Engineer: Which surface does the binder cover on our target, a phage ABA sandwich domain-containing protein from Paenibacillus?
Target sequence: MVKDMTDQQLNRWLAEYMGYTISEYKNKWGWLMCPNGDNVHESLFPLDELWGFVPDYCTDPAASLEVQAAAVAENYEEYVYNLNGVIYKEYECMTFKVISAMLTATPRQRAEAAYMTLSIRE
Starting binder, an 86-residue minibinder: GYDGLRRILPPLEDEPLEYQIEYARREAEAERLPEEMYRLARENMRGGISEAQAEANRKRLEQLYKQLVQLDNETIRRRAAYERGQ

Modelled complex:
């Protein structure tokens, strides 16, 4: 269940989907790499610290909008359906009240709905 | 962006002793540089230093990064040349 995922787990999954990768050096060190191929950070860090550099999709409003955009581009109907379920636990009819709640969704709610939308791709 | 550093490859066993010594020296430097870079990065992350010092650290990190790239490029070029002579 996505609700049982930690922010760290959800952020890592979404970052991997968005194209973040690790570039290893000497089995002990590495860089987190942006989707465009640039290093996220200049220094080498221990491998187990690298995923701490991904965007915080669960708390950062701007980052959460990036994964929302990706999910909407992939399948806007599924994203809207999933976001409805995240906000209300069960699907609510699409009233102005429901639409307003979607427009003011929290970063965590956006990230959860994006995960649900993007992870069902097989 | 840099596509990440390749692991420095061990020398072929039939290479001259001078090359093996130089490879060992390059390998030791390649092991030491990440530690220095990590120390500088952690200092900037902790804070409590002047902006001038933080900027000096960023410039030093950039220099160290270029040194790592140079070490990696030297190793790749030497291996490729040696393999062509096999």
């Amino acid at each position: 269940m996505v609700k049982d995922m930690t922010d760290q787990q959800l952020n890592r999954w979404l970052a991997e989907y968005m194209g973040y990768t690790i570039s290893e050096y000497k089995n002990k060190w590495g860089w987190l790499m942006c989707p465009n191929g640039d290093n996220v950070h200049e220094s080498l860090f221990p491998l187990d610290e690298l995923w701490g550099f991904v965007p915080d999709y669960c708390t950062d409003p701007a980052a959460s909008l990036e994964v929302q955009a990706a999910a909407v581009a992939e399948n806007y109907e599924e994203y809207v359906y999933n976001l409805n379920g995240v906000i209300y636990k069960e699907y609510e009819c699409m009233t102005f009240k429901v639409i307003s709640a979607m427009l003011t969704a929290t970063p965590r709610q956006r990230a959860e709905a994006a995960y649900m939308t993007l992870s069902i791709r097989e | 962006g840099y596509d990440g550093l390749r692991r420095i490859l061990p020398p072929l066993e039939d290479e001259p002793l001078e090359y093996q010594i130089e490879y060992a020296r390059r390998e030791a430097e390649a092991e030491r540089l990440p530690e220095e870079m990590y120390r500088l990065a952690r200092e900037n992350m902790r804070g409590g230093i002047s902006e001038a010092q933080a900027e000096a650290n960023r410039k030093r990190l950039e220099q160290l990064y270029k040194q790592l790239v140079q070490l990696d490029n030297e190793t790749i070029r030497r291996r490729a040349a040696y393999e062509r002579g096999q």

Analyst: Its two helices cover a patch of strands and loops rich in aromatics: the target's Tyr25, Trp29, Trp31 and Phe45, alongside Lys26, Ser43, Leu44 and Glu49. Every structure and outcome here is computed, and nothing is measured. Each mutant is compared with the parent, the best binder so far.

Engineer: The binder's Gly1 and Gly4, in its opening loop, have no steady target contact. Characterise the effect of Gly1→His with Gly4→Tyr.

Analyst: Predicted binding is essentially unaltered. Neither new side chain settles on the target, so the parent stays.

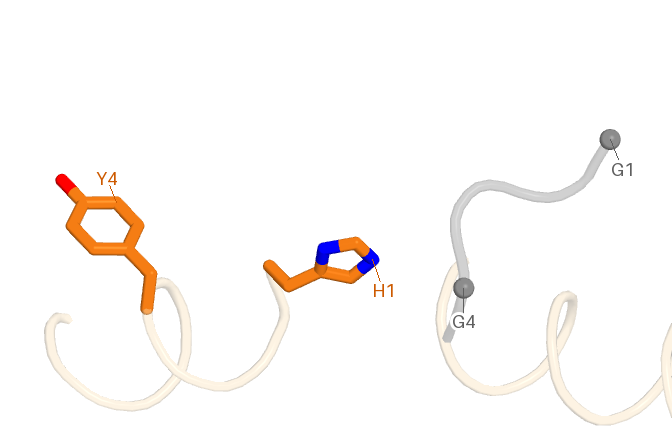
Gly1→His and Gly4→Tyr, with no target residue near enough to draw; close-ups show old side chains gray, new ones orange and target residues blue. Here and below, any dashes link polar atoms that lie close in one sampled model; the description keeps to bonds found in a majority of the models.

Engineer: Leu61, on the second helix, grazes the target's Glu42 and Ser43. Can you tell me whether Leu61→Ile improves or worsens binding?

Analyst: It improves predicted binding, and this mutant becomes the parent. Ile61 rests against Ser43, and the binder's Met37 gains contact with the target's Leu44. Branching nearer the backbone probably fits this loop more snugly.

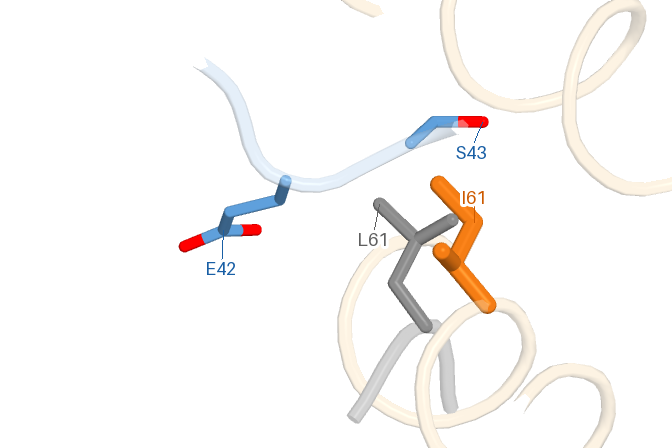
Leu61→Ile beside the target's Glu42 and Ser43.

Engineer: Asp3 has no steady contact. Tyr38, on the first helix, lies against the target's Trp29, Phe45, Pro46 and Glu49, hydrogen-bonding to that glutamate. Weaker or stronger: the binder with Asp3→Tyr and Tyr38→Arg?

Analyst: Much weaker in prediction, with no reliable pose. Losing the well-packed ring is the likelier cause, though this pair cannot separate the substitutions.

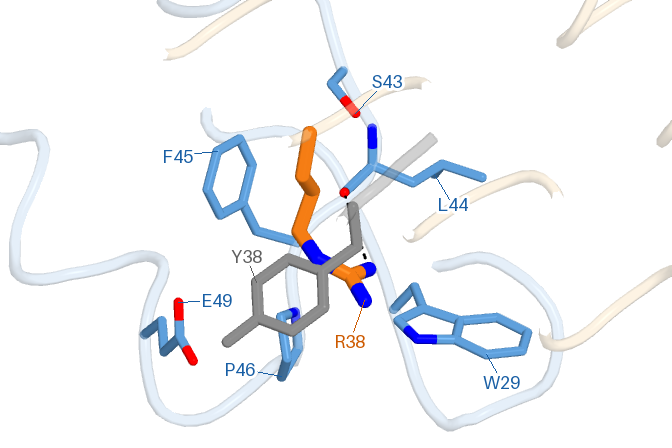
Tyr38→Arg among the target's Trp29, Phe45, Pro46 and Glu49.

Engineer: Glu35, on the first helix, forms a salt bridge with the target's Lys28 and touches Trp29. Say what Glu35→Phe does to the interaction, together with Gly1→Lys at the free end.

Analyst: Nothing notable; the modelled interaction holds, and the parent stays. Lys1 finds no partner, while Phe35 keeps the Trp29 contact without the salt bridge, which may therefore be dispensable.

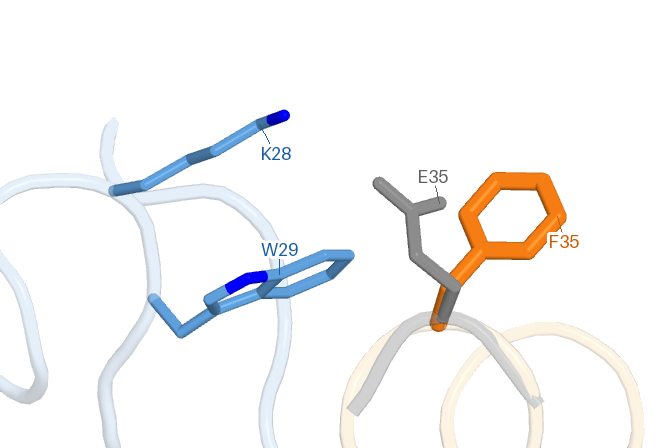
Glu35→Phe near the target's Lys28 and Trp29.

Engineer: Glu27, also on the first helix, makes a salt bridge to the target's Lys26. What is the effect of Glu27→Asp?

Analyst: Neutral, by prediction, so it is not kept. The shorter acid still reaches the lysine, presumably doing the same job. The binder's Ala30 and Glu31 also meet that lysine.

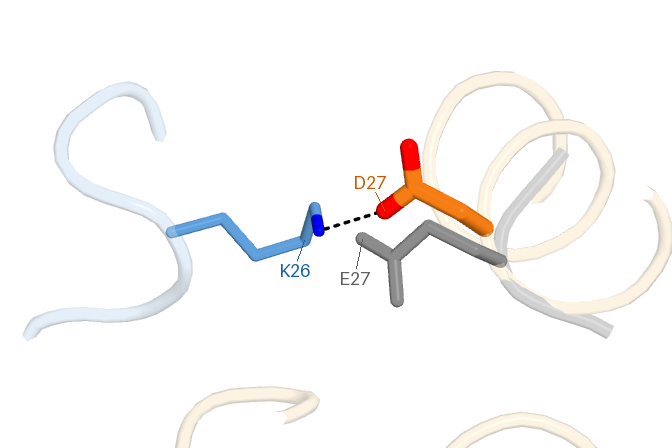
Glu27→Asp beside the target's Lys26.

Engineer: Back to the unengaged Gly1. Does Gly1→Ala improve or worsen binding?

Analyst: Neither, in the model. Ala1 touches the target's Asp38, while the binder's Tyr2 and Ala30 reach the target's Asn39 and Lys26 respectively. These contacts seem too peripheral to matter, and glycine stays.

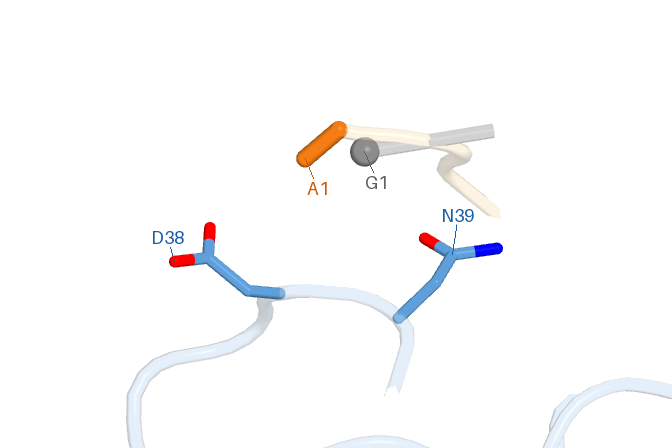
Gly1→Ala near the target's Asp38 and Asn39.

Engineer: Ile61 sits against the target's Ser43. Weaker or stronger with Ile61→Gln?

Analyst: Weaker, as predicted, so isoleucine stays. Gln61 hydrogen-bonds to Ser43, but a flexible polar side chain must shed water to do so, which may be a poor trade for compact nonpolar packing.

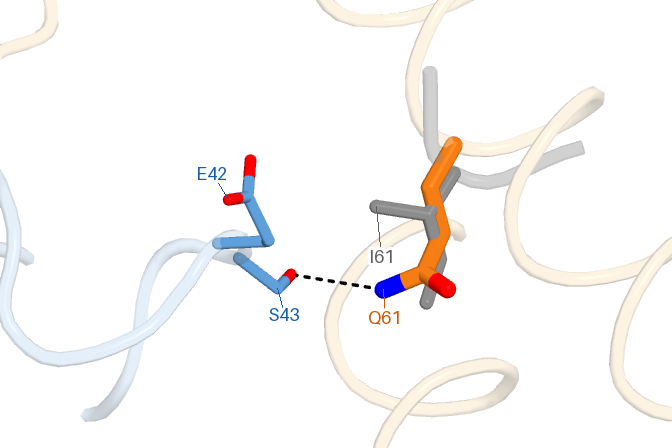
Ile61→Gln beside the target's Glu42 and Ser43.

Engineer: What does Tyr38→Glu alone do, replacing the ring that lies among the target's Trp29, Phe45, Pro46 and Glu49?

Analyst: It greatly loosens the predicted interaction, and no dependable pose emerges. Glutamate may repel Glu49, but the mutant carrying arginine here also fares badly. The common explanation is probably loss of the aromatic ring and its hydrogen-bonding hydroxyl.

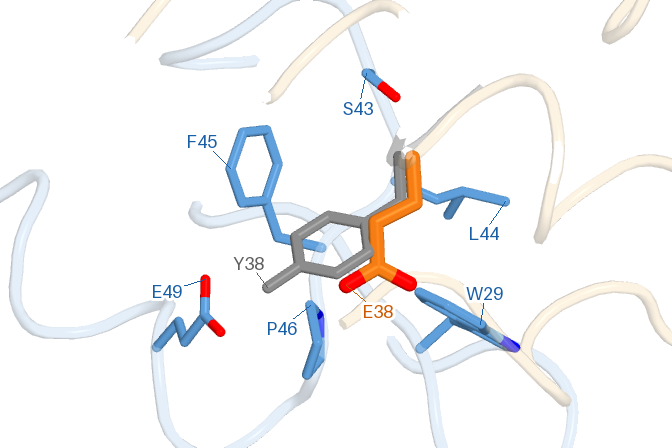
Tyr38→Glu with the target's Trp29, Phe45, Pro46 and Glu49.

Engineer: Ala30, on the first helix, only brushes the target's Tyr25 and Lys26. Characterise Ala30→Leu.

Analyst: Computed binding is about the same, and the parent stays. Leu30 merely skims Tyr25, and the pose shifts. The binder's Asp72 replaces Glu27 as the salt-bridge partner of Lys26, and its Pro34 loses Tyr25. Gains and losses may cancel.

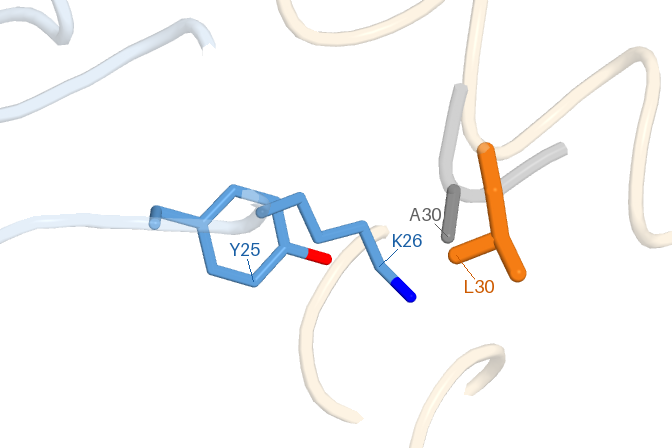
Ala30→Leu near the target's Tyr25 and Lys26.

Engineer: The binder's Tyr2 leans on the target's Trp31, and Ala41, on the first helix, on the target's Phe45. Do Tyr2→Gly and Ala41→Lys together improve or worsen binding?

Analyst: They worsen predicted binding and are dropped. Gly2 loses its hold. Lys41 touches the target's Glu42, Ser43 and Phe45, forming a salt bridge with Glu42, while the binder's Tyr38 gains a backbone hydrogen bond to Ser43 and Ile61 meets Glu42. Lost aromatic packing or crowding by lysine could outweigh these gains; neither substitution is isolated.

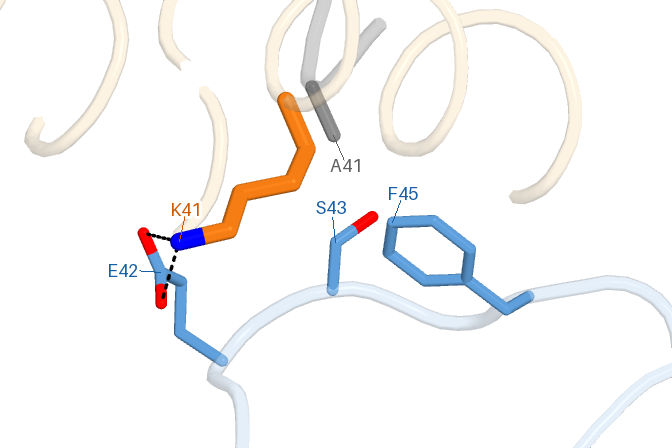
Ala41→Lys beside the target's Glu42, Ser43 and Phe45.

Engineer: Leu68, on the second helix, rests on the target's Tyr25. Weaker or stronger with Leu68→Gln?

Analyst: Weaker in the model, so leucine stays. Gln68 keeps the contact and adds a hydrogen bond, and the binder's Asp72 also reaches Tyr25. Even so, the ring apparently prefers a hydrophobic neighbour.

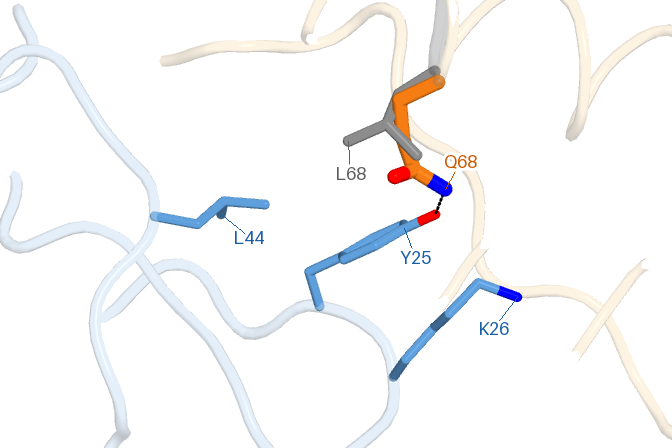
Leu68→Gln near the target's Tyr25, Lys26 and Leu44.

Engineer: Say what Glu27→Asn does, removing the charge that pairs with the target's Lys26.

Analyst: Nothing notable; the predicted interaction holds, and the parent stays. Asn27 hydrogen-bonds to the lysine instead. With glutamate, aspartate and asparagine all comparable, a polar partner seems sufficient.

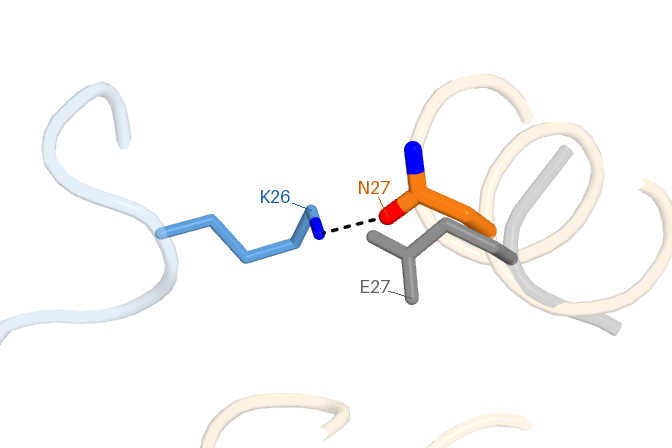
Glu27→Asn beside the target's Lys26.

Engineer: On the first helix, Pro34 nestles against the target's Tyr25, Trp29 and Leu44, and Met45 touches the target's Phe45. Characterise Pro34→Trp with Met45→Phe.

Analyst: Predicted binding suffers badly, leaving no trustworthy pose. Tryptophan may be too large for the niche proline fills, but the phenylalanine could also contribute. Neither is kept.

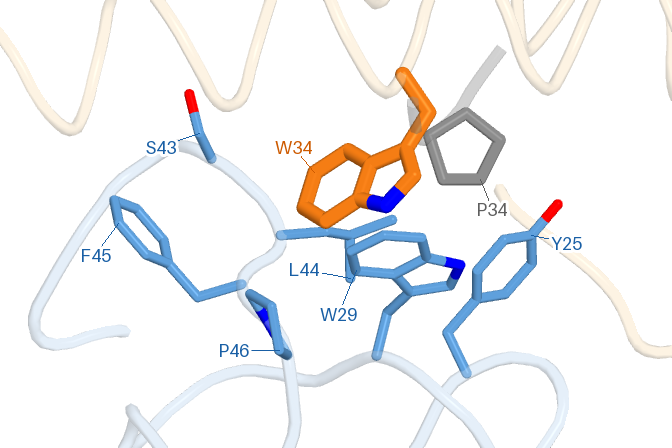
Pro34→Trp among the target's Tyr25, Trp29 and Leu44.

Engineer: Arg6, in the opening loop, hardly reaches the target's Tyr25. Does Arg6→Lys improve or worsen binding?

Analyst: Neither; the prediction looks neutral, and arginine stays. Lys6 keeps the same charge and the same glancing contact.

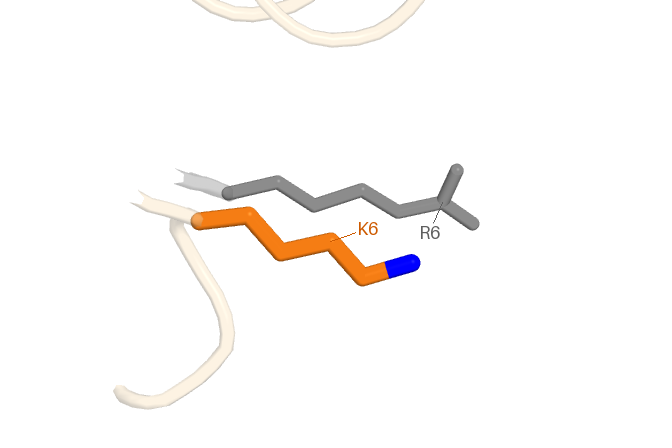
Arg6→Lys, with no target residue near enough to draw.

Engineer: The binder's Arg26, on the first helix, has no steady target contact. Weaker or stronger with Arg26→Tyr?

Analyst: Stronger by prediction, making this the new parent. The binder's Tyr26 lies along the target's Lys26 and hydrogen-bonds to it. The binder's Ala30 also meets that lysine, Glu27 loses its salt bridge, and Glu31 gains one with the target's Lys28. A ring can cradle a lysine's hydrocarbon stem, and removing a nearby positive charge may help too.

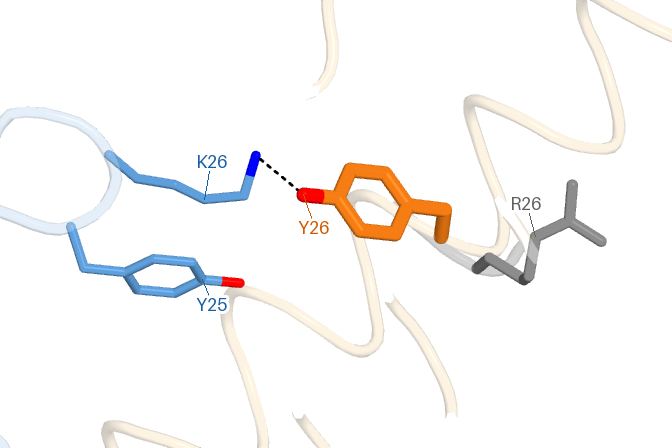
Arg26→Tyr in the binder, near the target's Tyr25 and Lys26.

Engineer: Ile61 still rests on the target's Ser43. What does Ile61→Phe do to the interaction?

Analyst: It loosens the modelled interaction severely, with no convincing pose, so isoleucine stays. The ring is probably too bulky. Taken with leucine and glutamine, this suggests the site selects for shape as well as hydrophobicity.

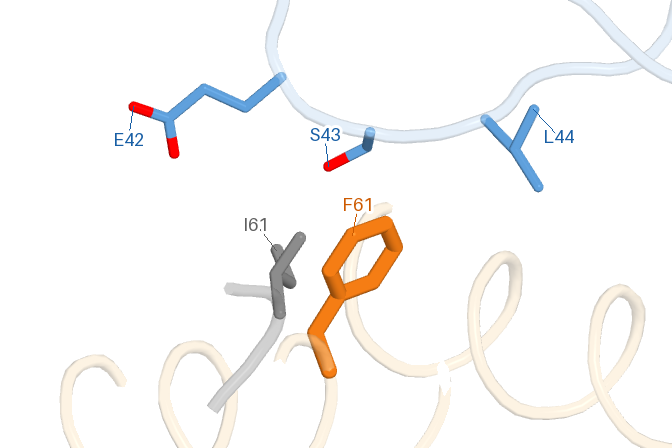
Ile61→Phe near the target's Glu42, Ser43 and Leu44.

Engineer: Arg7, in the opening loop, has no steady contact, while Tyr65, on the second helix, lies against the target's Trp31. Characterise Arg7→Asp with Tyr65→Val.

Analyst: Favourable: predicted binding improves, and both pass into the parent. Asp7 just brushes the target's Lys26, and Val65 grazes its Trp31 and Glu42. The binder's Ile61 gains Glu42, while Ala30 loses Lys26. These light contacts hardly explain the gain. Better charge matching or relieved crowding is possible, but neither substitution can take the credit alone.

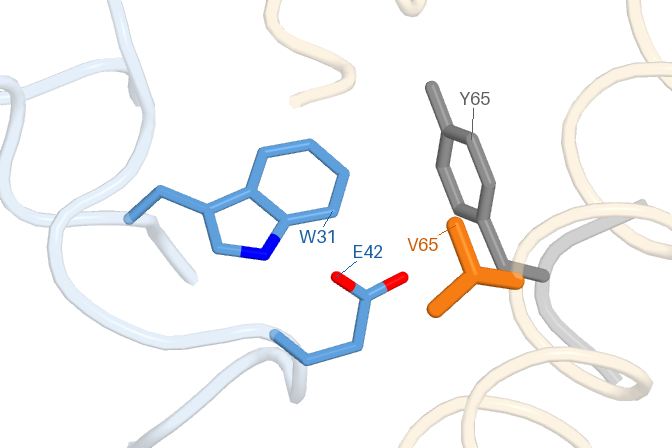
Tyr65→Val near the target's Trp31 and Glu42.

Engineer: Glu35 still pairs with the target's Lys28 and touches Trp29. Does Glu35→Gln improve or worsen binding?

Analyst: Neither, as computed, so glutamate stays. Gln35 keeps the Trp29 contact and gives up the salt bridge. As with phenylalanine, the charge appears optional.

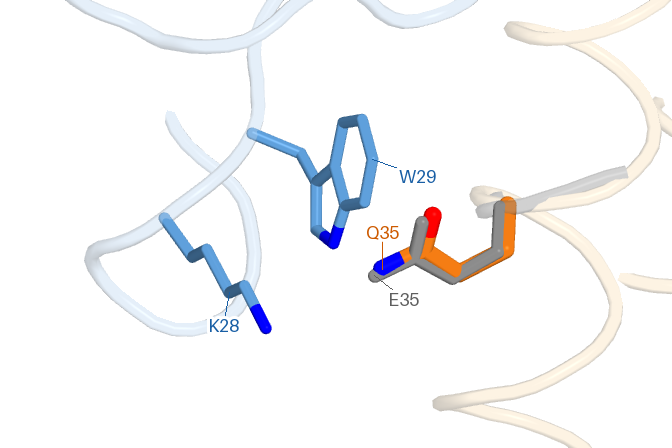
Glu35→Gln beside the target's Lys28 and Trp29.

Engineer: Which design comes out best overall?

Analyst: The one carrying Arg7→Asp, Arg26→Tyr, Leu61→Ile and Tyr65→Val. Its predicted binding is far better than the starting binder's, and its interface is confidently modelled.
Final sequence: GYDGLRDILPPLEDEPLEYQIEYARYEAEAERLPEEMYRLARENMRGGISEAQAEANRKRIEQLVKQLVQLDNETIRRRAAYERGQ

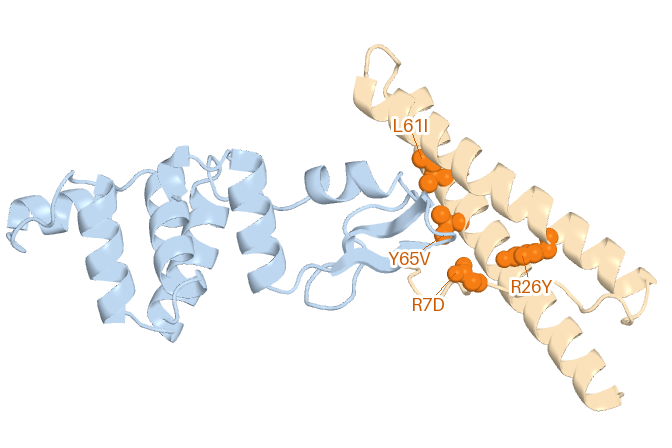
The whole final complex, target pale blue and binder pale orange, with side chains that differ from the start as orange spheres.

Engineer: What does this target want from a binder?

Analyst: The predictions favor Tyr38 against the target's Trp29, Phe45, Pro46 and Glu49, compact Ile61 against its Glu42 and Ser43, hydrophobic Leu68 on its Tyr25, and Tyr26 alongside its Lys26. Asp7 and Val65 are favored as a pair.

The binder's Tyr2, Pro34, Ala41 and Met45 are worth keeping for their packing against the target's aromatics, though they change only in paired substitutions. Its Leu5 and Met37 also line the final interface but are never varied. Binder positions 1, 4, 6, 27, 30 and 35 tolerate the replacements tried.

The predictions argue against charge at binder position 38, a bulky ring at 61, enlarging 34 and 45 together, and trading hydrophobic side chains at 61 or 68 for polar ones, even when a hydrogen bond results.